Student: The target is a DUF4417 domain-containing protein from Bacteroidales, possibly just one domain of it: MYNGELYIPDCLFPTDNPLEIPCLLSDVQPQYIEIPFYCFGEQARTTNMNGRGTLHFYTDDYRFRSIYEKPEKILKYNPGSIIEPNFSLSNDTPIAFGMQAIYKKRFLARAMQEKGIGVFVDLNVAPKFYKLNLMGVPKVTHHSPQEGVQTD

The starting antibody Fv is: VH: QVQLQESGPGLVKPSETLSLTCTVSGGSISSNNYNWGWIRQPPGKGLEWIGSIRGSGSTLYNPSLKSRVTISVDTSKNQFSLKMNSMTAADTAVYYCARLLGKYINTVRPGIVAALEYWGQGTLVTVSS VL: QSALTQPPSVSGAPGQRVAISCTGSSANSGIKGAIHWYQQLPRTAPKLLIYGSGFLPSGVPDRFSGSQSGTSASLVITGLQPEDEADYFCQSFDMKLNAFVFGTGTKVTVL

Backbone model:
């Protein structure tokens, strides 16, 4: 639970949008997602992923609510990659609160990239936030699945 | 283009061990980008994933079969193999090998893609005395 | 582990529209990703038909389409053709069990 104080990190990352949402690094974004998957907060606190697999946050928000202030909790898993924390966004969420949630997850994602951890964008947002959720996300620069389907 | 071909005996006696091999051509099994899997289908029935392996040797098994399944890789032959102990009549099935794709597509919800991209032709294994 | 539920069969005349459902239960709560579809023609291996809930691999006719909401998905065939007579399976991945999960399968009959 927050004490009500706004957290402002010591380091701010580059942005390319008017909302100042951090940009992810495209040159360290993995093309392939490594299985197995681990769920933050549902694994033992001593779990060490040994630089392998993918850590995700598809669980109840209370399990990771403070992660923006305490990113070292992610580092303790020693993951190969993460999917961004999916702070819950519904169609009823005011846009201003949605901007804050997207900022927090994108900031965490960029901070993890700086630590050499692969990052996948969290796309599980309500339709109201589809466009906003792409701020700071690099354009896809490689082929989607190997059956010859192409996306740019 | 990647091709997969199963090989091994078509007949196994009850309680004995099934041993199948999948030969991969048109791609390298040593790449850690892909997982290589075994799937089975009893005649006239649905599909069941048995397990998978990465080129590094890291494995993942169907929890219901894990106690009797071993999957291994031989990168020098570009092959991976299935051993399944204690075969019974219920294990009679067509056995397929496949390349398993794991991707995250940034522009598409829900984003996570874990699919069986390429399949072998399949080999029927009958468990009979 | 529980399979995704599909109707055992559907049928239609040539040119008609058929839809195949793929439904998860509470036992499938670990499915957080895309649902994929496979076509299995008689006596052949399954072939990837739709991935990422709605993408068509190269060579798949655009009369096939897919959609997904949560752990429920639908495959739609418009303009049904005789060659579409096959078994269709959905599939996803359970992130709690770290296991590939198939649907129960649907036989499409062209009348």
């Amino acid at each position: 639970m927050y004490n009500g104080e706004l957290y402002i990190p010591d380091c701010l990352f580059p942005t390319d949008n008017p909302l100042e949402i951090p940009c992810l690094l495209s040159d360290v974004q993995p093309q392939y997602i490594e299985i197995p998957f681990y769920c933050f907060g549902e694994q033992a606190r001593t779990t060490n992923m040994n630089g392998r697999g993918t850590l995700h946050f598809y669980t109840d928000d209370y399990r990771f609510r403070s992660i923006y202030e305490k990113p070292e909790k992610i580092l303790k898993y020693n993951p190969g990659s993460i999917i961004e924390p999916n702070f819950s966004l519904s169609n009823d969420t005011p846009i201003a609160f949605g901007m804050q949630a997207i900022y927090k997850k994108r900031f965490l994602a960029r901070a993890m990239q700086e630590k050499g951890i692969g990052v996948f964008v969290d796309l599980n947002v309500a339709p109201k936030f589809y466009k906003l959720n792409l701020m700071g996300v690099p354009k896809v620069t490689h082929h989607s699945p190997q059956e010859g389907v192409q996306t740019d | 283009q990647v091709q997969l071909q199963e090989s091994g005996p078509g007949l196994v006696k009850p309680s004995e061990t099934l041993s199948l091999t999948c030969t991969v051509s048109g791609g390298s099994i040593s790449s850690n980008n892909y997982n290589w899997g075994w799937i089975r289908q009893p005649p006239g029935k649905g599909l069941e994933w048995i397990g998978s392996i990465r080129g590094s040797g890291s494995t993942l098994y169907n929890p219901s079969l894990k106690s009797r399944v071993t999957i291994s890789v031989d990168t020098s032959k570009n092959q991976f193999s299935l051993k399944m102990n204690s075969m019974t009549a219920a294990d009679t099935a067509v056995y397929y090998c496949a390349r398993l794709l794991g991707k995250y597509i940034n522009t598409v919800r829900p984003g996570i893609v874990a699919a069986l991209e390429y399949w072998g032709q399949g080999t029927l294994v009958t468990v009979s005395s | 582990q529980s399979a995704l539920t599909q109707p055992p069969s559907v049928s239609g005349a040539p040119g008609q529209r058929v839809a195949i459902s793929c439904t998860g239960s509470s036992a499938n709560s670990g499915i957080k990703g895309a649902i994929h579809w496979y076509q299995q023609l008689p006596r052949t291996a399954p072939k990837l038909l739709i991935y990422g809930s709605g993408f068509l691999p190269s060579g798949v006719p655009d009369r096939f389409s897919g959609s997904q909401s949560g752990t429920s998905a639908s495959l739609v065939i418009t303009g049904l053709q005789p060659e579409d007579e096959a078994d269709y399976f959905c599939q996803s991945f359970d992130m709690k069990l770290n296991a590939f999960v198939f649907g129960t399968g649907t036989k499409v009959t062209v009348l």

Where does it sit?

Tutor: Numbering each chain sequentially, VH Y104 in CDR-H3 lies against target I33, I83, F120, V121 and L123. VH N33 and Y34 meet target Y32, while VL F93, M95 and N98 cover the target's I35 to F37 stretch. All structures and binding outcomes here are computed, with no measurement to confirm them.

Student: Each round alters the template, the best design so far. Is VH P110L with VL S58A likely to gain or lose affinity?

Tutor: Likely to lose a great deal. VH P110 only grazes target N124, and VL S58 grazes target V149. The variant has no reliable pose, and such light contacts don't explain why. The template stays.

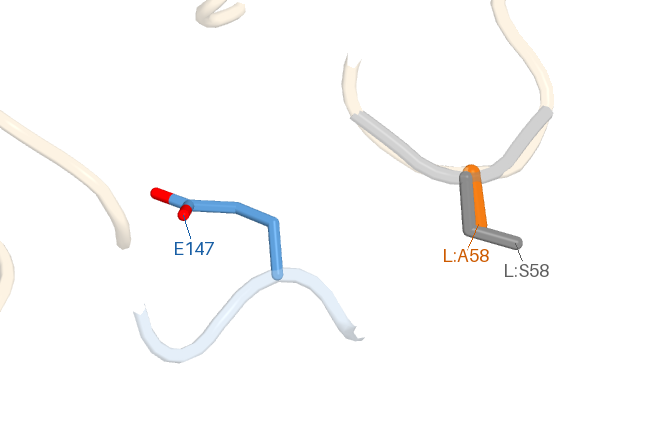
VL S58A near target E147, overlaid on the template's pose, with the old side chain gray, the new one orange and target residues blue. Only one of the repeated predictions is pictured each time, with dashes for its possible hydrogen bonds; only those that persist from model to model count as bonds in the text.

Student: Does VH S31N/N106P reduce the hold on the target?

Tutor: No, the predicted hold becomes firmer, and this is the new template. VH 31 makes no steady contact before or after. VH N106 only brushes the target, whereas P106 packs on target L123 and forms backbone hydrogen bonds with L123 and N124. In the shifted pose, VH T107 also meets target L123, and VH R109 forms a salt bridge with target D122. Proline may brace the loop for this pairing, though neither change is tried alone.

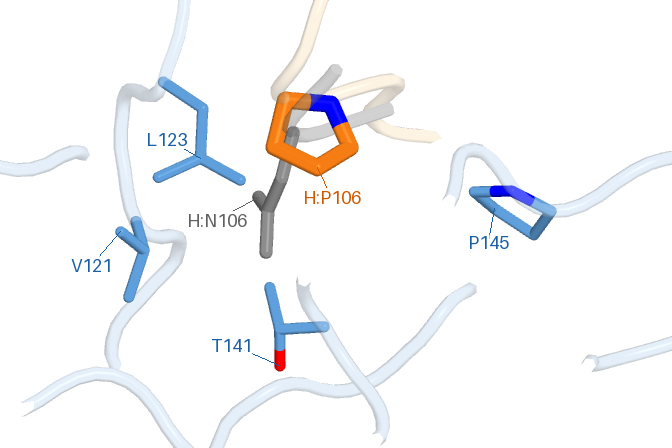
VH N106P with target V121, L123, T141 and P145, the old binder overlaid on the new pose.

Student: Does VH R109K/A114S strengthen or weaken the complex?

Tutor: It is predicted to weaken it greatly. Besides its salt bridge, VH R109 lies against target Y58, N86 and N124. Lysine keeps the charge but no steady contact, and VH 114 loses its faint touch on target I35. The binder docks differently, so blame is hard to assign. We keep the template.

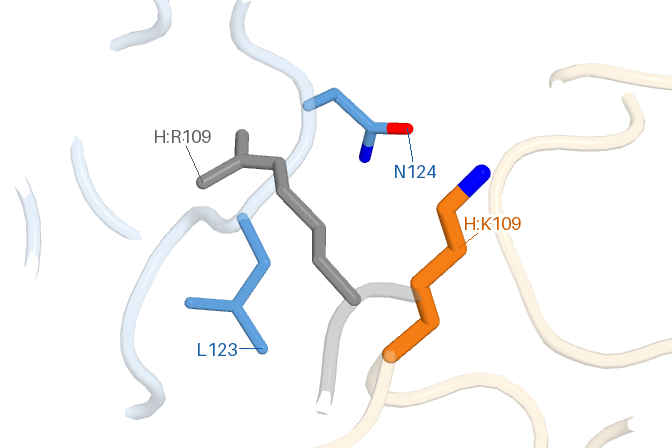
VH R109K with target L123 and N124, the old binder overlaid on the new pose.

Student: Characterise the effect of VH L60A/Y104M.

Tutor: Very unfavourable in the model, so it is dropped. Alanine at VH 60 scarcely reaches target I35, where leucine packs. VH M104 meets target F120 and L123 but gives up I33 and I83, and VH P106 loses its backbone bonds as the pose shifts. A flexible chain may fill this hydrophobic patch less well than a ring.

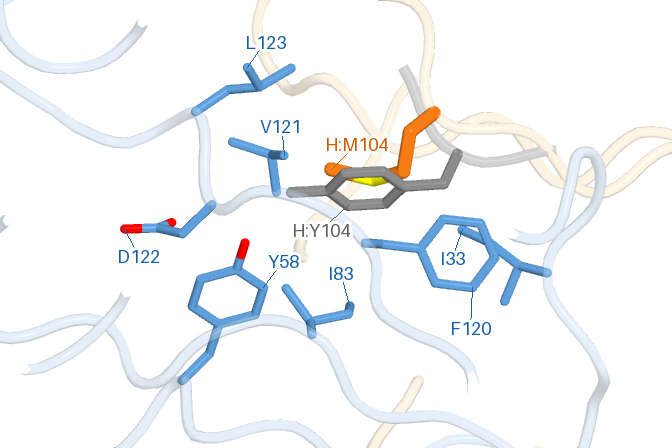
VH Y104M among target I33, I83, F120 and L123.

Student: How does VH T107A with VL P57K change binding?

Tutor: It erodes predicted binding, and the template stands. VH T107 rests on target L123, which the smaller alanine hardly reaches. VL 57 goes from no steady contact to a glancing one with target E147, probably too little to compensate.

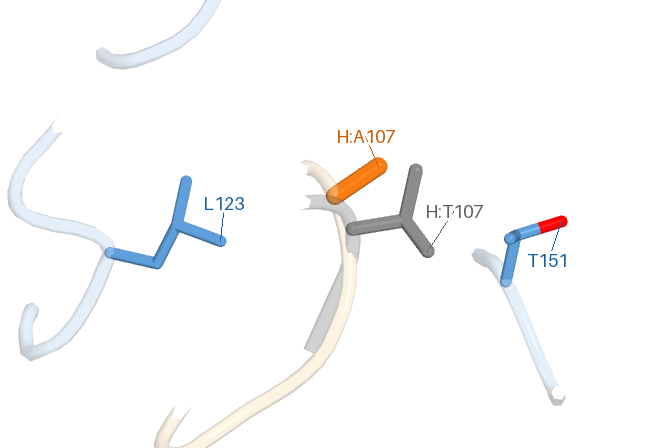
VH T107A with target L123 and T151, the old binder overlaid on the new pose.

Student: Is VH Y104R/P106Y likely to gain or lose affinity?

Tutor: Likely to lose heavily, with no trustworthy pose, so it is discarded. It replaces both the ring on target I33, I83 and F120 and the proline paired with target L123 and N124. Burying a charge in that patch is probably costly, but either change could be responsible.

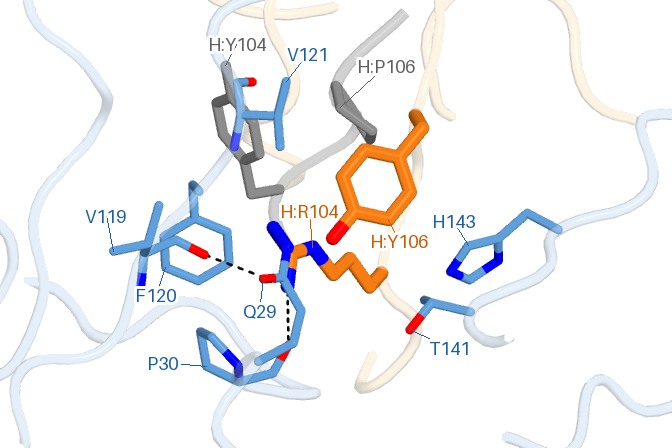
VH Y104R/P106Y near target Q29, F120, V121 and H143.

Student: Does VH N33K with VL N98D loosen the hold?

Tutor: Yes, the modelled hold is much reduced. Lysine at VH 33 largely leaves target Y32. VL N98 packs on target P36 and hydrogen-bonds to the F37 backbone, while aspartate pairs with target R45 in a different pose. Aspartate lacks the amide's hydrogen-bond donor, which may matter here. Neither change is kept.

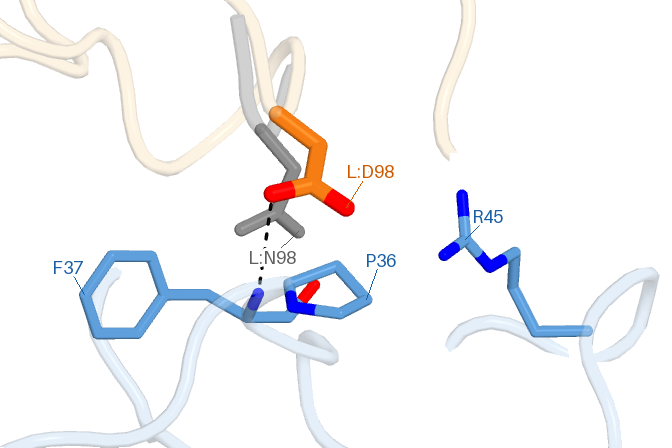
VL N98D with target P36, F37 and R45, the old binder overlaid on the new pose.

Student: Does VH P106F/T107V strengthen or weaken the complex?

Tutor: The prediction is a much weaker complex, so the template remains. Both original residues lie on target L123, and the variant finds no dependable pose. A bulky ring at VH 106 may disrupt the backbone pairing, although valine's share is unknown.

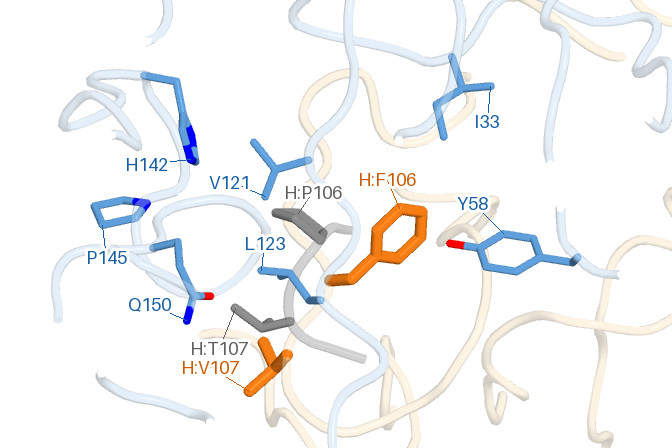
VH P106F/T107V near target V121, L123, H142 and P145.

Student: What is the effect of VH I105H with VL F100M?

Tutor: Strongly unfavourable, as computed, and we leave it behind. VH 105 goes from no steady contact to skimming target S144 and P145, and VL 100 loses its slight touch on target I35. The pose shifts, taking VH Y104 off target I83 and VH P106 off target L123. Perhaps these peripheral residues support the loops.

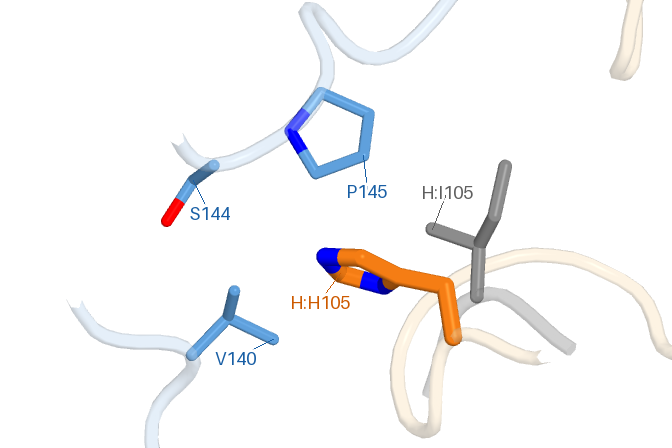
VH I105H with target V140, S144 and P145, the old binder overlaid on the new pose.

Student: How does VL Y51K/N98L change binding?

Tutor: It sharply erodes predicted binding and is rejected. Framework residue VL Y51 just brushes target Q146 and E147, while lysine bridges to target E42 in another pose. Leucine at VL 98 cannot hydrogen-bond through its side chain, and the contacts with target P36 and F37 vanish. Again, a new salt bridge accompanies a poorer design.

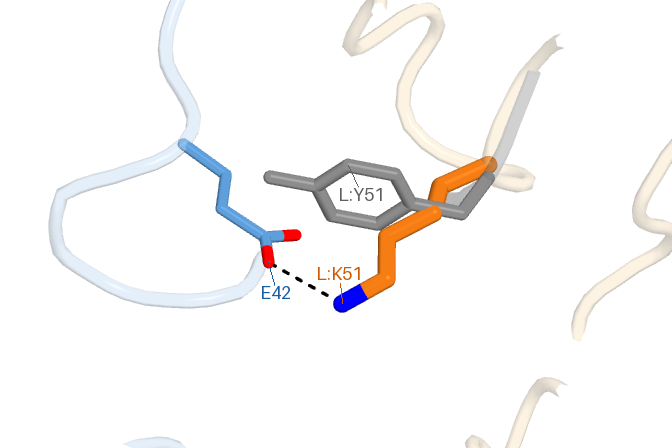
VL Y51K with target E42, the old binder overlaid on the new pose.

Student: Is VH R54K/V108S likely to gain or lose affinity?

Tutor: Likely neither; affinity probably holds, so the template is unchanged. Lysine at VH 54 preserves the salt bridge to target E34, though with less packing, and VH 108 grazes target N124 either way. The pose shifts and VH R109 loses its bridge to target D122, suggesting that bridge is dispensable.

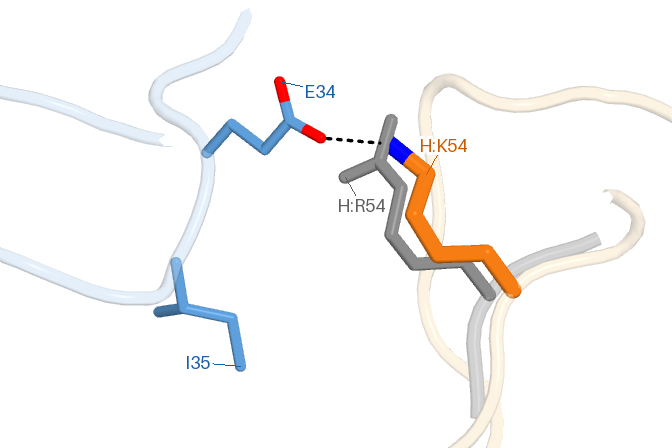
VH R54K beside target E34 and I35.

Student: Does VH Y104R with VL Y51F reduce the hold?

Tutor: Yes, the expected hold drops steeply, and no credible pose emerges. VL 51 loses only a hydroxyl at the interface's edge, whereas VH 104 trades its ring on target I33, I83 and F120 for a charge. Arginine now features in two large losses, making it the likelier cause. The template stays.

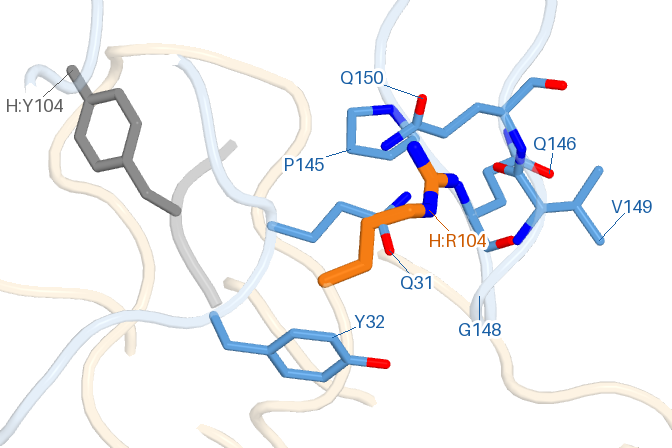
VH Y104R near target Q31, Y32, P145 and Q146, overlaid on the template's pose.

Student: Does VH Y104F/P110R strengthen or weaken the complex?

Tutor: It strengthens the modelled complex and becomes the template. VH F104 keeps the packing on target I33, I83 and F120, so the hydroxyl seems unnecessary on this greasy surface. VH 110 has no steady contact as either residue, and VH R109 lets go of target N86 and D122. These contacts don't account for the gain.

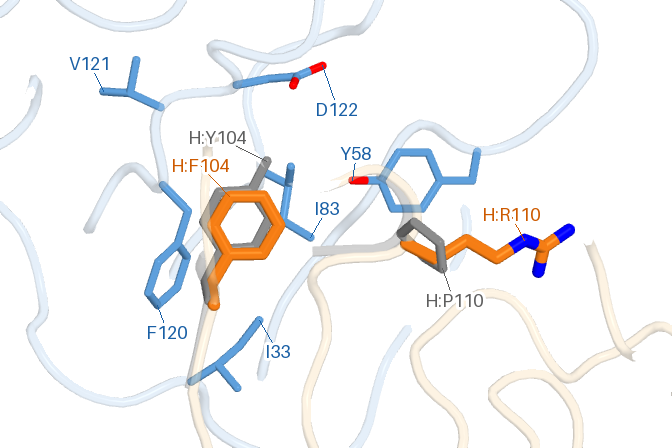
VH Y104F/P110R with target I33, Y58, I83, F120 and D122.

Student: Characterise VH N33E/K103P.

Tutor: Highly unfavourable by prediction, so it is set aside. VH E33 still packs on target Y32, and VH 103 touches the target only lightly either way. But the pose shifts, breaking the hydrogen bonds from VH Y34 to target Y32 and from VH G102 to target I33. Proline may distort the neighbouring backbone, though the glutamate could contribute.

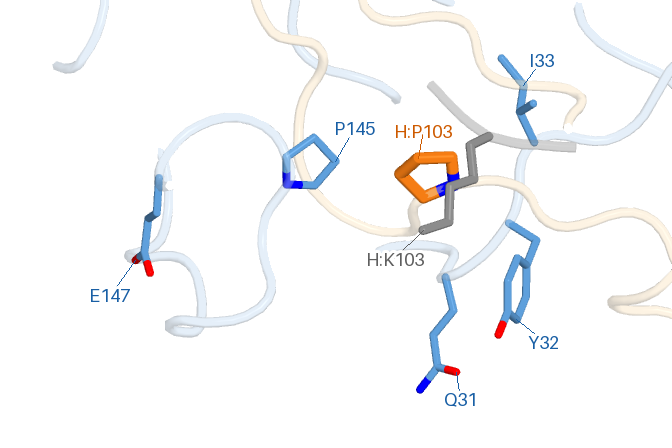
VH K103P near target Q31, Y32, I33 and E147.

Student: How does VH T107S/I112L change binding?

Tutor: It erodes computed binding, and the template is retained. VH 107 moves from target L123 to D152. VH I112 packs on target F37, Y58 and I83, while leucine meets I33 and F37. VH P106 also loses its backbone bonds. Side-chain shape, beyond hydrophobicity, may matter here.

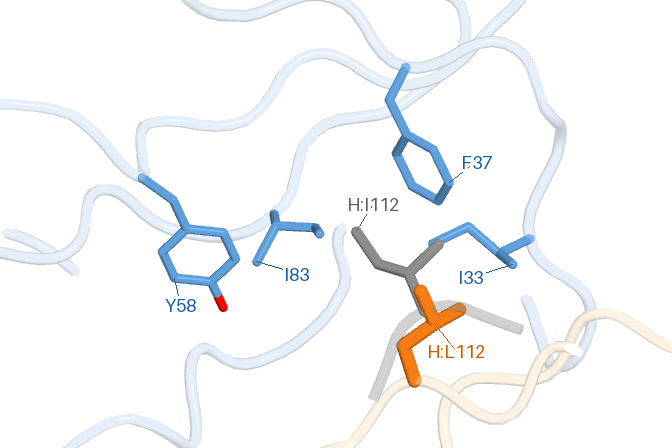
VH I112L among target I33, F37, Y58 and I83.

Student: Is VH N33D/L60F likely to gain or lose affinity?

Tutor: Likely to lose, so neither change carries forward. VH 33 stays on target Y32 and VH 60 on target I35, yet the shifted pose costs VH F104 its contact with target I83 and VH P106 its backbone bonds. The added charge or bulk may nudge the binder out of register.

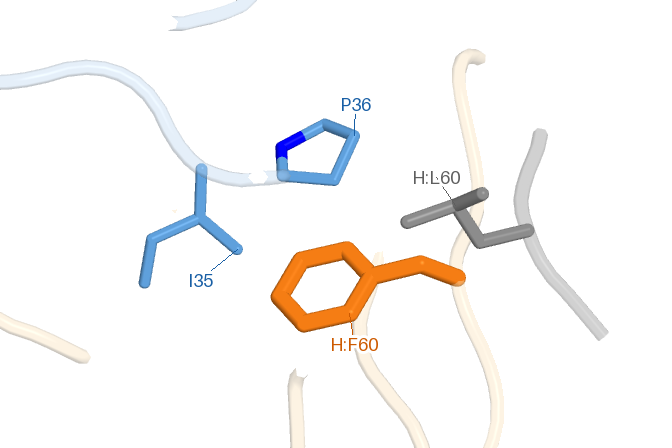
VH L60F beside target I35 and P36.

Student: Does VH G102A/V108K reduce the hold?

Tutor: No, the predicted hold is firmer, giving a new template. VH A102 keeps glycine's backbone bond to target I33 and adds packing on I33 and I35, while VH K108 only skims target N124 and Q150. VH R110 and G111 now engage target Y58, and VH I112 reaches target H56, although VH L60 leaves target I35 and VH F104 leaves target I33. The methyl plausibly fills a small gap, but its effect isn't isolated.

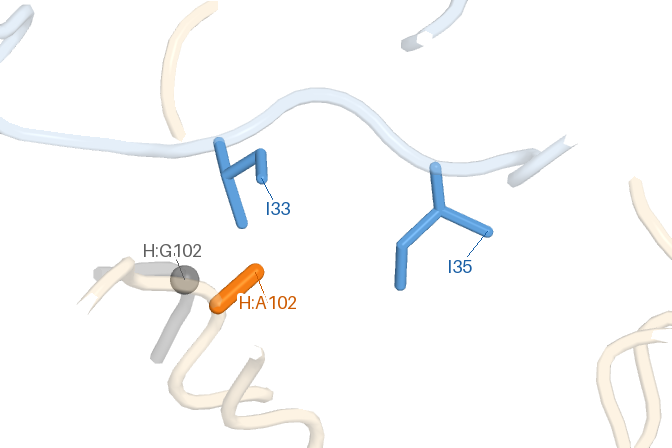
VH G102A against target I33 and I35.

Student: Which design is best overall?

Tutor: That template, carrying VH S31N/G102A/Y104F/N106P/V108K/P110R with VL unchanged. It has a confidently modelled interface and is predicted to bind far better than the start: VH: QVQLQESGPGLVKPSETLSLTCTVSGGSISNNNYNWGWIRQPPGKGLEWIGSIRGSGSTLYNPSLKSRVTISVDTSKNQFSLKMNSMTAADTAVYYCARLLAKFIPTKRRGIVAALEYWGQGTLVTVSS VL: QSALTQPPSVSGAPGQRVAISCTGSSANSGIKGAIHWYQQLPRTAPKLLIYGSGFLPSGVPDRFSGSQSGTSASLVITGLQPEDEADYFCQSFDMKLNAFVFGTGTKVTVL

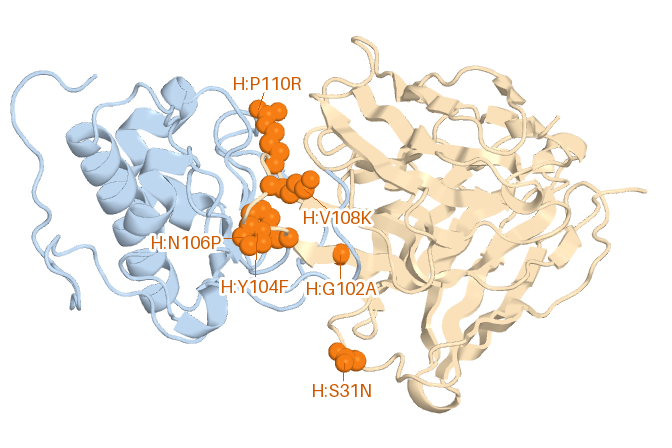
The final complex, with the target pale blue, the binder pale orange and side chains differing from the start as orange spheres.

Student: What does this target want from a binder?

Tutor: The predictions favour hydrophobic packing framed by backbone hydrogen bonds. In CDR-H3, that means a small residue at VH 102 against target I33 and I35, an aromatic ring at VH 104 on target I83 and F120, proline and threonine at VH 106 and 107 along target L123, and isoleucine at VH 112 among target F37, H56 and Y58.

Around them, the predictions favour VH N33 and Y34 on target Y32, a positive charge at VH 54 for target E34, hydrophobic VL F93 and M95 on target F37, and the VL N98 amide at its backbone.

Since changes come in pairs, the warnings are inferences: avoid charge at VH 33 or 104, bulky rings at VH 106, smaller residues at VH 107, and trading the established pose for a new salt bridge.